# Swapping residues on a minibinder for Spiroplasma hypoxanthine phosphoribosyltransferase

The starting design is a helical minibinder of 63 residues that rests its third helix against hypoxanthine phosphoribosyltransferase from Spiroplasma.

Target sequence: MQTDKLELYLSEYKIQDKIKDYAEKINKLYAGKKLYCIGLLNGALFFMSDLLKQLKIQIVIDTMNISSYIGIQSTNKITIHKDISKDITGQDVLLIEDLIDTGKTLSVVIEQIQAKKPNSLRVVCLADKVAMHSNFNYPYDALFTVPNEFIVGYGFDYNDQFRQLPNVYIWRGE

Starting binder sequence: MELTPAQRRVAEAFREAEVKPSPGDDYYRAFEAIVNSPNPALRASWFSYPEFRELAEEYERAR

Folding the sequences together gives this model.
């Protein structure tokens, strides 16, 4: 694993401090309620795990696995490899994502979840590439703003490398 | 164009909220585009946030 091209961007301590603060917000917002927490794997795996361990409300955990397809399709088609297994009709839902860049994948996921008629849907992303948004008008929370650079670590990978690193780095390799 | 007090309160709430609409949008125009959107997923998503619901209710009362 070539680590000499990694520039530290977010330390694990900064990440965990921000997660603690966000968890406190969620604990207050959903006090006395049950919250369905849906992680978009694999990227959100570590963020989801760290966030959910800080929640003091009743939670129900689920996951989605999706891929984006940008071929000859003109319609932003997204393939759901694993949809949620729980019935979220009338439930309060927190959707957990690692990164928003253009927002195209997240828009499709939001629309799929809203079609299931939850009582509410809140979205949280660990990282936000604000400059990369393309017609993304859904509400969301974001813990960090990141530059339009290739990032790795803490769930972000390069060819399945670096995902388990505890920090977020900017990848300076070729 | 000068904002009404209700419209200014919406713009301020967007600025203060942890919800982050698309960059560069006029906060007031973004609010109206959301409230009047034909996309039910967009409206349902925004109305899931108490901060937005409170402002939308205030906006409707002030019209």
């Amino acid at each position: 694993m070539q680590t000499d091209k990694l520039e530290l961007y977010l330390s694990e301590y900064k990440i965990q401090d921000k997660i603690k603060d966000y968890a406190e917000k969620i604990n207050k917002l959903y006090a006395g309620k049950k919250l369905y927490c849906i992680g978009l794997l694999n990227g959100a795996l570590f963020f989801m795990s760290d966030l959910l361990k800080q929640l003091k409300i009743q939670i129900v955990i689920d996951t989605m696995n999706i891929s984006s397809y940008i071929g000859i399709q003109s319609t932003n088609k997204i393939t759901i490899h694993k949809d949620i297994s729980k019935d979220i009709t009338g439930q309060d839902v927190l959707l957990i994502e690692d990164l928003i860049d253009t927002g195209k994948t997240l828009s499709v996921v939001i629309e799929q979840i809203q079609a299931k008629k939850p009582n509410s849907l809140r979205v949280v992303c660990l990282a936000d590439k604000v400059a990369m948004h393309s017609n993304f008008n859904y509400p969301y929370d974001a813990l960090f703003t990141v530059p339009n650079e290739f990032i790795v670590g803490y769930g972000f990978d390069y060819n399945d490398q670096f995902r388990q690193l505890p920090n977020v780095y900017i990848w300076r390799g070729e | 164009m000068e904002l009404t007090p209700a419209q200014r309160r919406v713009a301020e709430a967007f600025r203060e909220a942890e919800v982050k609409p698309s960059p560069g949008d006029d906060y007031y125009r973004a609010f109206e585009a959301i409230v009047n959107s034909p996309n039910p997923a967009l409206r349902a998503s925004w109305f899931s946030y108490p901060e937005f619901r409170e402002l939308a209710e205030e906006y409707e009362r002030a019209r």

Binder residues Asn39, Leu42, Ser45 and Trp46 line the target loop from Asn137 to Pro139, while Ala41 meets a target helix. Further along the binder, Ser48, Tyr49 and Glu51 engage the target strand from Ser120 to Val123. Below, residues numbered above 100 belong to the target, and the others are the binder's unless stated otherwise.

All structures and binding changes here are computed, with no measurement to confirm them. Each trial modifies the running best and is compared with it.

## Val19 to Trp, Ser48 to Lys, Tyr49 to Met

Ser48 and Tyr49 hydrogen-bond to the backbone of target Leu121 and Val123, respectively, while Val19 has no stable contact. What happens when all three change?

Predicted binding is greatly reduced, and no reliable bound arrangement emerges. Methionine cannot reproduce tyrosine's hydroxyl bond and lysine may crowd the strand, though their effects cannot be separated.

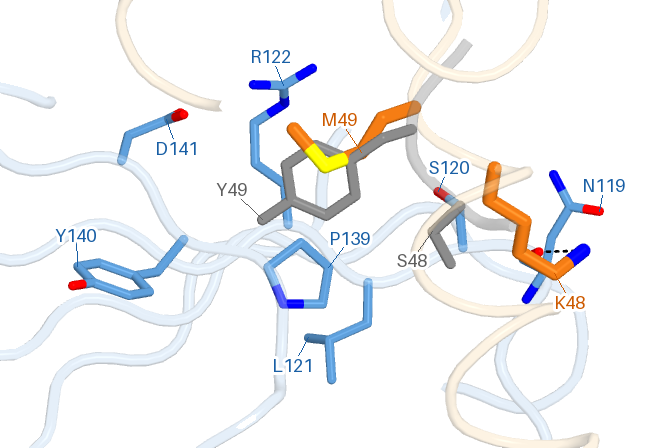
Tyr49 to Met and Ser48 to Lys near target Leu121, Arg122 and Pro139, with old side chains gray, new ones orange and target residues blue. Throughout, dashed lines are the polar contacts of just the one model drawn; the description keeps to bonds found in a majority of the models.

## Leu42 to Met, Ala56 to Val

Leu42 in helix 3 lies against target Asn137 and Tyr138, while Ala56 in helix 4 makes no lasting contact. Do two conservative swaps matter?

The modelled interface improves, and both swaps are carried forward. Met42 keeps the same partners and Val56 gains none, so the contacts leave the gain unexplained. Flexible, unbranched methionine may fit the loop more closely.

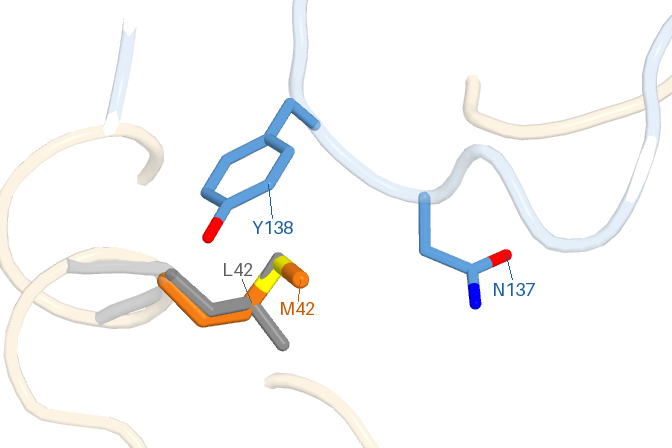
Leu42 to Met beside target Asn137 and Tyr138.

## Lys20 to His, Pro21 to Asp, Glu51 to Ala

Loop residues Lys20 and Pro21 graze target Tyr140 and Asn137, and Glu51 in helix 4 now forms salt bridges with target Lys25 and Arg122. How does replacing them play out?

The result is a large predicted loss, with no dependable placement on the target. Alanine cannot pair with the two positive charges, and removing proline may also loosen the binder loop.

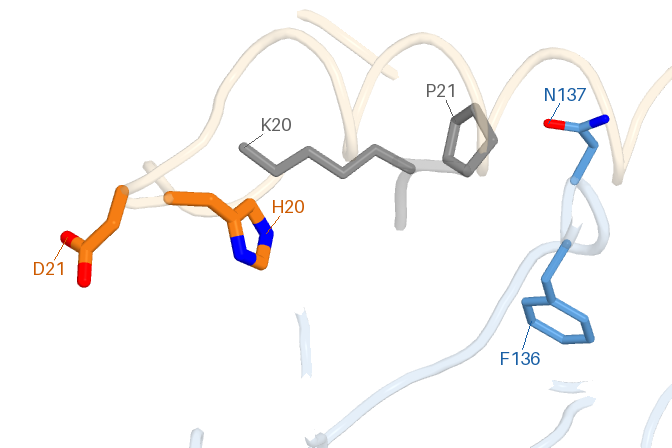
Pro21 to Asp and Lys20 to His near target Phe136 and Asn137.

## Ala41 to Leu, Met42 to Asn, Glu51 to Met

Ala41 nestles against target Glu111 and Gln114, Met42 covers Asn137 and Tyr138, and Glu51 supplies the salt bridges. What does this redistribution of bulk and polarity do?

It is predicted to be strongly deleterious, leaving the binder's position uncertain. Leucine may overfill alanine's space, asparagine offers Tyr138 less nonpolar surface, and Met51 has no charge.

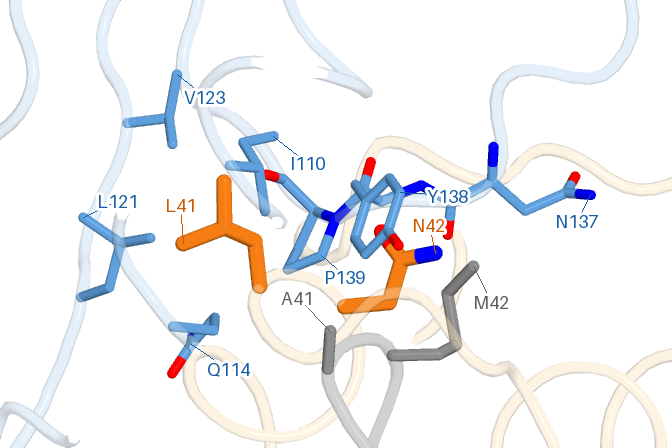
Ala41 to Leu and Met42 to Asn near target Gln114, Asn137 and Tyr138.

## Pro5 to Glu, Pro23 to Phe, Tyr28 to Phe

Loop residue Pro23 leans on target Val130, whereas Pro5 in helix 1 and Tyr28 in helix 2 lack stable partners. What comes of swaps outside helix 3?

Predicted binding is improved, and all three join the running best. Phe23 only brushes Asn137, and the other two still lack partners. However, Lys20 and Pro21 now rest on Tyr140, with Lys20 adding a hydrogen bond between the backbones. The loop probably settles differently, though no single swap can be credited.

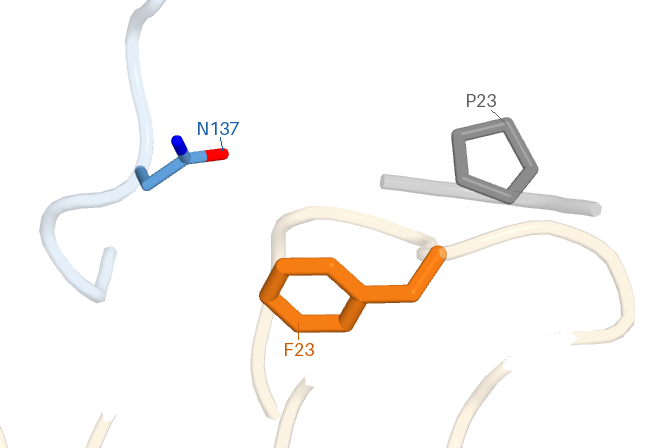
Pro23 to Phe beside target Asn137.

## Lys20 to Val, Met42 to Arg

Lys20 now holds target Tyr140, and Met42 lies on Asn137 and Tyr138. What if one site loses a positive charge and the other gains one?

The modelled interface deteriorates sharply. Arg42 adds a hydrogen bond to the Asn137 backbone, but Val20 scarcely reaches Tyr140, and packing is lost between Pro21 and Asn137 and between Ser45 and Tyr138. These losses apparently outweigh the new bond.

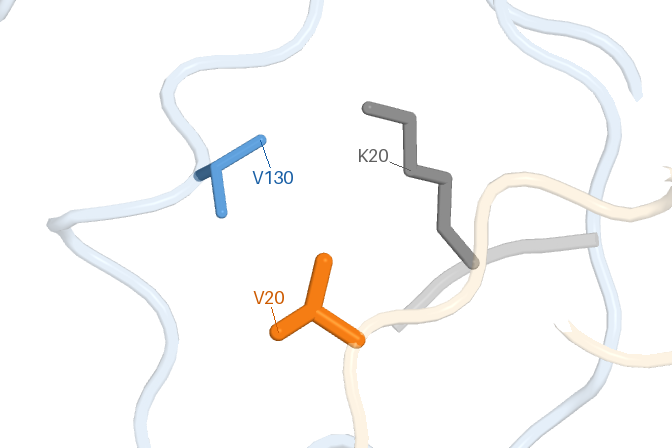
Lys20 to Val with target Val130.

## Pro21 to Arg, Tyr49 to Phe

Pro21 contacts target Asn137 and Tyr140. Loop residue Tyr49 sits against Arg122 and Pro139, bonding to the backbone of Val123 and Pro139. How do arginine and phenylalanine compare?

This variant is expected to be a much weaker binder. Phe49 preserves the packing but lacks the bonding hydroxyl. Arg21 only skims Tyr140 and Lys20 loses its backbone bond, so both loops probably suffer, despite Phe23 settling onto Asn137.

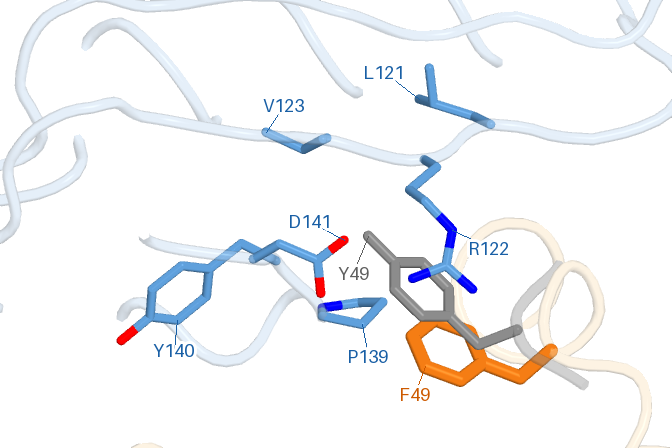
Tyr49 to Phe among target Arg122, Val123 and Pro139.

## Ala41 to Leu, Ser48 to Gly, Glu51 to Asn

Ala41 faces the target helix, Ser48 meets Ser120 and Leu121, and Glu51 pairs with target Lys25 and Arg122. What follows from altering all three patches?

Predicted binding is severely reduced, and the binder cannot be placed with confidence. Plausible causes are crowding by leucine, a helix destabilized by glycine, and the missing negative charge.

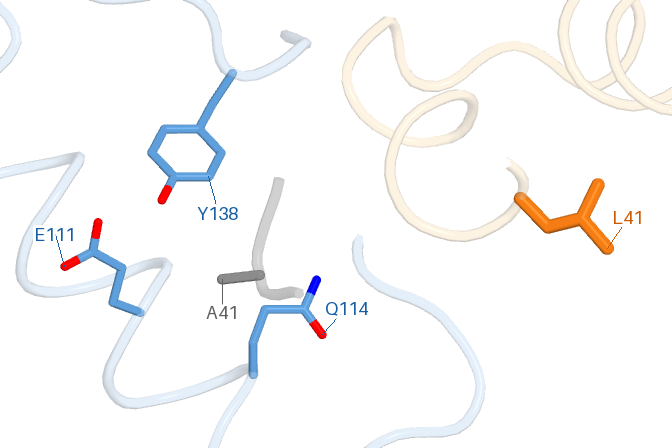
Ala41 to Leu near target Glu111, Gln114 and Tyr138.

## Val19 to Met, Ala44 to Thr, Trp46 to Ile

Val19 grazes target Pro139 and Tyr140, and Ala44 grazes Gln114. Trp46 covers Tyr138 and Pro139 while bonding to the Asn137 backbone. How does this combination fare?

A large loss is predicted, without a trustworthy complex. Isoleucine has neither tryptophan's broad ring nor its hydrogen-bond donor, making that swap the likeliest cause.

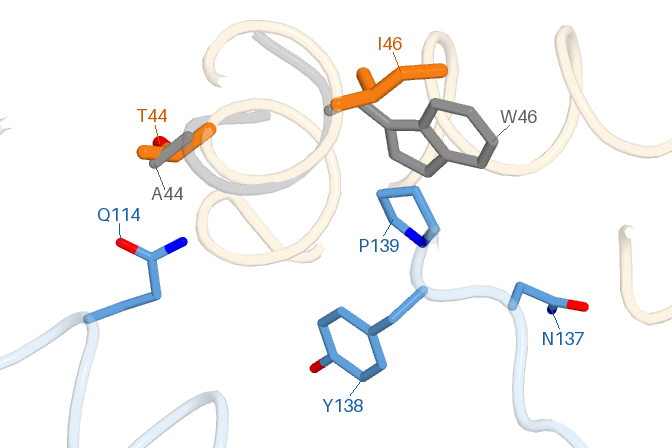
Trp46 to Ile and Ala44 to Thr near target Gln114, Asn137, Tyr138 and Pro139.

## Glu18 to Leu, Pro21 to Phe

Glu18 has no regular partner, while Pro21 rests on target Asn137 and Tyr140. What does a more hydrophobic loop bring?

The pair is predicted to be highly deleterious. Leu18 finds no partner, Phe21 hardly meets Tyr140, and Lys20's backbone bond disappears, although Phe23 gains contact with Asn137. Arginine at 21 gave the same pattern, suggesting that proline's rigidity shapes the loop.

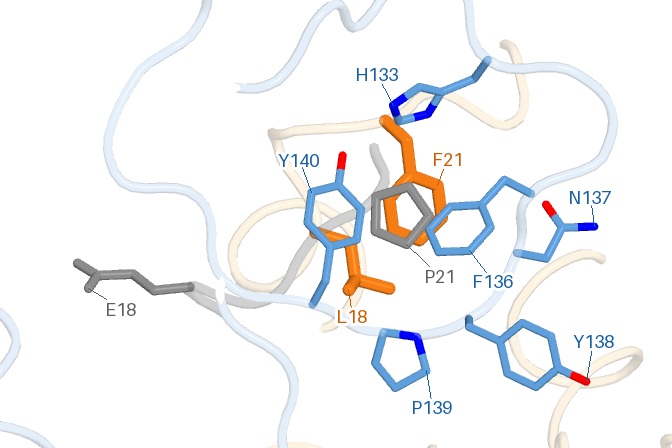
Pro21 to Phe and Glu18 to Leu near target Asn137 and Tyr140.

## Lys20 to Glu, Phe23 to Thr

Lys20 lies on target Tyr140 and bonds to it through the backbone, while Phe23 brushes Asn137. Do their side chains matter?

The modelled interface deteriorates greatly. Glu20 and Pro21 come away from the target, and Tyr49 trades its Val123 bond for one to Asp141. Even a backbone bond seems to depend on the side chains that position the loop.

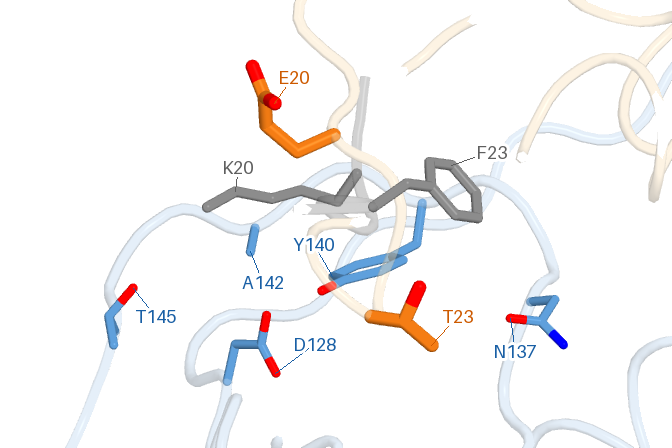
Lys20 to Glu and Phe23 to Thr near target Asp128, Asn137 and Tyr140.

## Phe23 to Leu, Met42 to Tyr

Phe23 touches target Asn137 lightly, and Met42 sits against Asn137 and Tyr138. What if the aromatic ring moves from position 23 to 42?

A much weaker binder is expected. Tyr42 retains methionine's partners, but Leu23 has none and Pro21 leaves Asn137. These modest contact changes do not fully explain so large a drop.

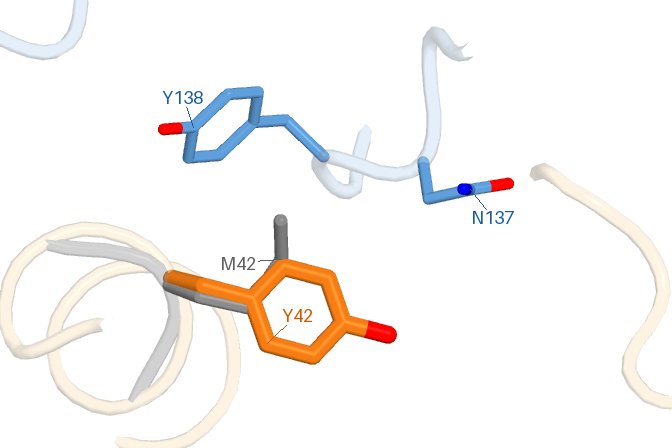
Met42 to Tyr beside target Asn137 and Tyr138.

## Phe23 to His, Ser48 to Phe

Phe23 lies at the fringe of target Asn137, while Ser48 tucks against Ser120 and Leu121. How are the new rings received?

Predicted binding is far lower, and no convincing bound position is found. Serine sits close enough to bond to the strand's backbone, so phenylalanine may lack room.

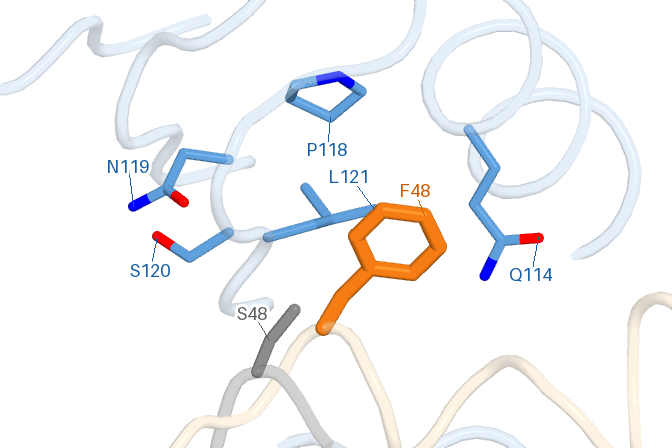
Ser48 to Phe near target Gln114, Ser120 and Leu121.

## Val19 to Leu, Met42 to Ile

Val19 skims target Pro139 and Tyr140, and Met42 spans Asn137 and Tyr138. What happens when both change shape but stay nonpolar?

Predicted binding is reduced, though less drastically than in the preceding trial. Leu19 gains a backbone bond with Tyr140, but Ile42 and Pro21 both lose Asn137. Isoleucine branches near the backbone and may lack methionine's reach.

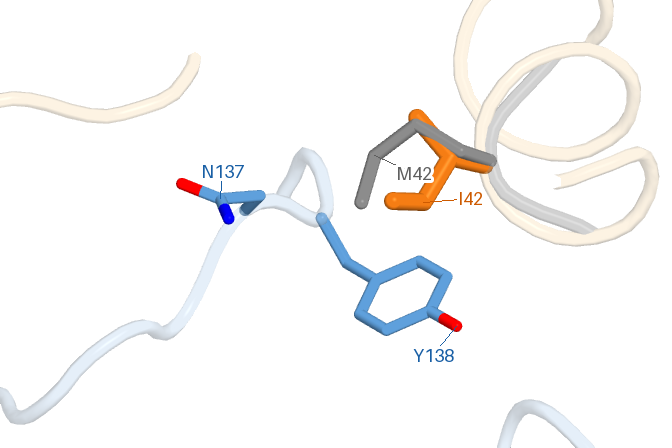
Met42 to Ile beside target Asn137 and Tyr138.

## Phe23 to Leu, Ala41 to Ile, Trp46 to Phe

Phe23 grazes target Asn137, Ala41 meets Glu111 and Gln114, and Trp46 grips Asn137 through Pro139. How do other hydrophobic residues serve here?

Together they bring a large predicted loss and no reliable docking. Phenylalanine cannot donate tryptophan's hydrogen bond, and isoleucine may be too bulky against the target helix.

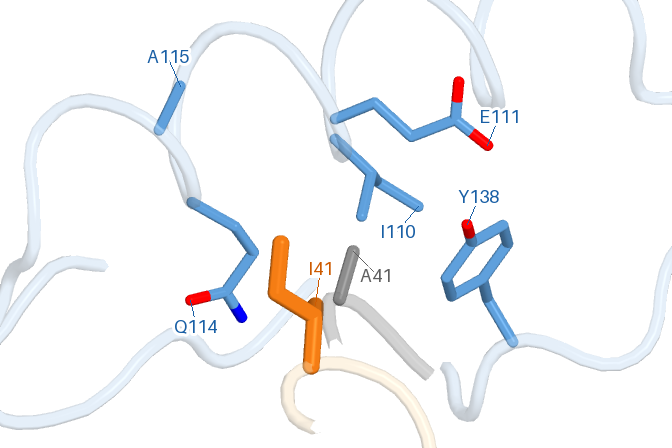
Ala41 to Ile near target Glu111, Gln114 and Tyr138.

## Lys20 to Tyr, Ser48 to Asp, Pro50 to Ile

Lys20 bonds to target Tyr140 and Ser48 to Leu121, while Pro50 in helix 4 brushes target Leu29 and Arg122. What is the net effect of replacing them?

The modelled interface deteriorates markedly. Asp48 keeps the Leu121 bond and adds one to Gln114, but loses serine's packing. Tyr20 merely grazes Pro139, Ile50 grazes target Leu29, and Tyr49 loses its Pro139 bond. The missing bonds to Tyr140 and Pro139 probably contribute.

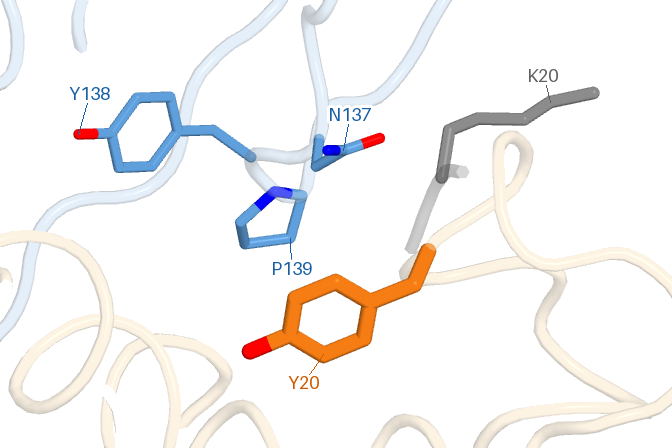
Lys20 to Tyr near target Asn137, Tyr138 and Pro139.

## Glu18 to Arg, Pro50 to Ser, Glu51 to Gln

Glu18 lacks a partner, Pro50 skims target Leu29 and Arg122, and Glu51 bridges target Lys25 and Arg122. How does a less acidic binder do?

The swaps are predicted to be very deleterious, and the bound arrangement is uncertain. Glutamine has glutamate's size without its charge, which points to the salt bridges, although the other swaps may share responsibility.

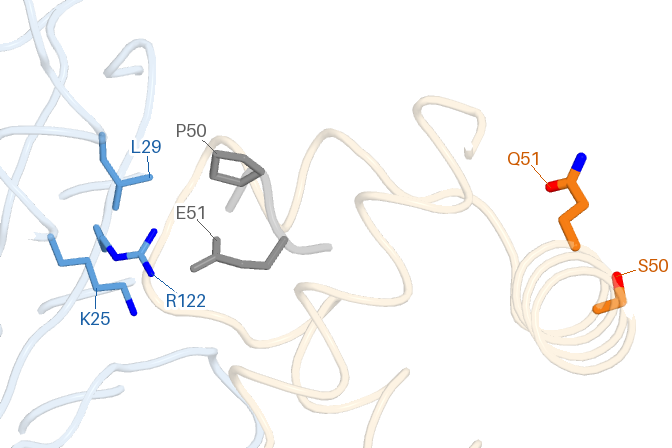
Glu51 to Gln and Pro50 to Ser near target Lys25, Leu29 and Arg122.

## Phe23 to Arg, Asn39 to Gln, Glu51 to Asp

Phe23 brushes target Asn137, loop residue Asn39 hydrogen-bonds to Tyr138, and Glu51 reaches both basic partners. Does length matter when positions 39 and 51 keep their chemistry?

Predicted binding is greatly reduced. Asp51 loses the salt bridges, Gln39 only grazes Glu111 and Tyr138, and Arg23 skims Val130 and His133. Lys20's backbone bond and Pro21's packing also go, though Glu18 now pairs with target Lys25. Aspartate may be too short, and glutamine too long.

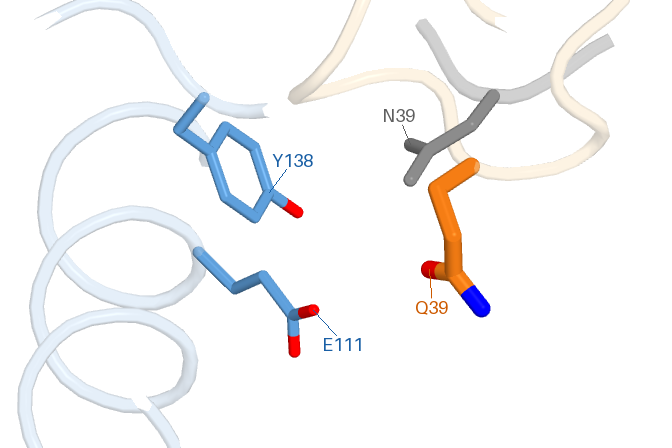
Asn39 to Gln near target Glu111 and Tyr138.

## Val19 to Leu, Tyr49 to Trp, Glu51 to Tyr

Val19 lightly meets target Pro139 and Tyr140, Tyr49 bonds to Val123 and Pro139, and Glu51 holds its salt bridges. What do larger side chains achieve?

The variant is expected to be a far weaker binder, with no well-defined position on the target. Tryptophan probably cannot match tyrosine's bonding geometry, and Tyr51 lacks the negative charge.

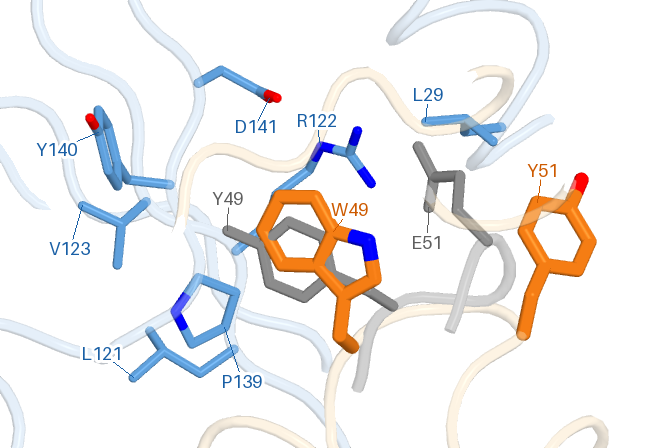
Tyr49 to Trp and Glu51 to Tyr near target Leu29, Arg122, Val123 and Pro139.

## The resulting design and what the target wants

The overall best carries Leu42 to Met and Ala56 to Val, followed by Pro5 to Glu, Pro23 to Phe and Tyr28 to Phe. Its interface is modelled with confidence, and predicted binding is greatly improved over the start.

Final binder sequence: MELTEAQRRVAEAFREAEVKPSFGDDYFRAFEAIVNSPNPAMRASWFSYPEFRELVEEYERAR

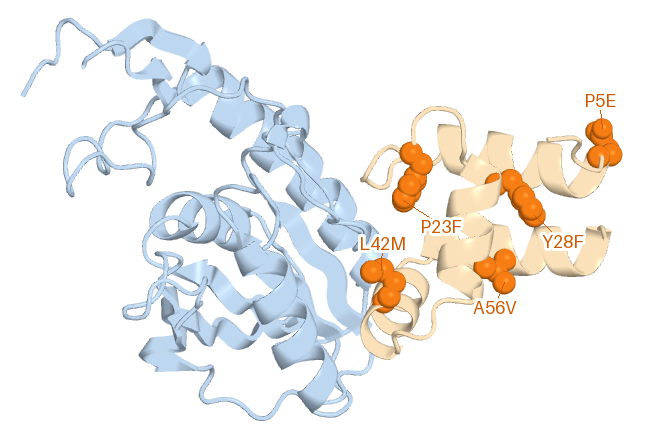
The whole final complex, with the target pale blue, the binder pale orange and side chains that differ from the start as orange spheres.

Because every trial combines swaps, preferences at single positions are inferences. Along helix 3, the predictions favor small residues at 41 and 48, flexible methionine at 42, and tryptophan at 46 for both packing and hydrogen bonding. Asn39 and the untested Ser45 add polar contacts. Beyond the helix, they favor Tyr49, whose hydroxyl reaches the target backbone, and Glu51, with the charge and length to engage target Lys25 and Arg122.

In the binder loop, the predictions favor keeping Lys20, Pro21 and Phe23 together, so that the backbone meets target Tyr140. They argue against bulk at 41 or 48, other rings at 46 or 49, a neutral or shorter residue at 51, and any new contact that costs the existing bonds to the target's backbone.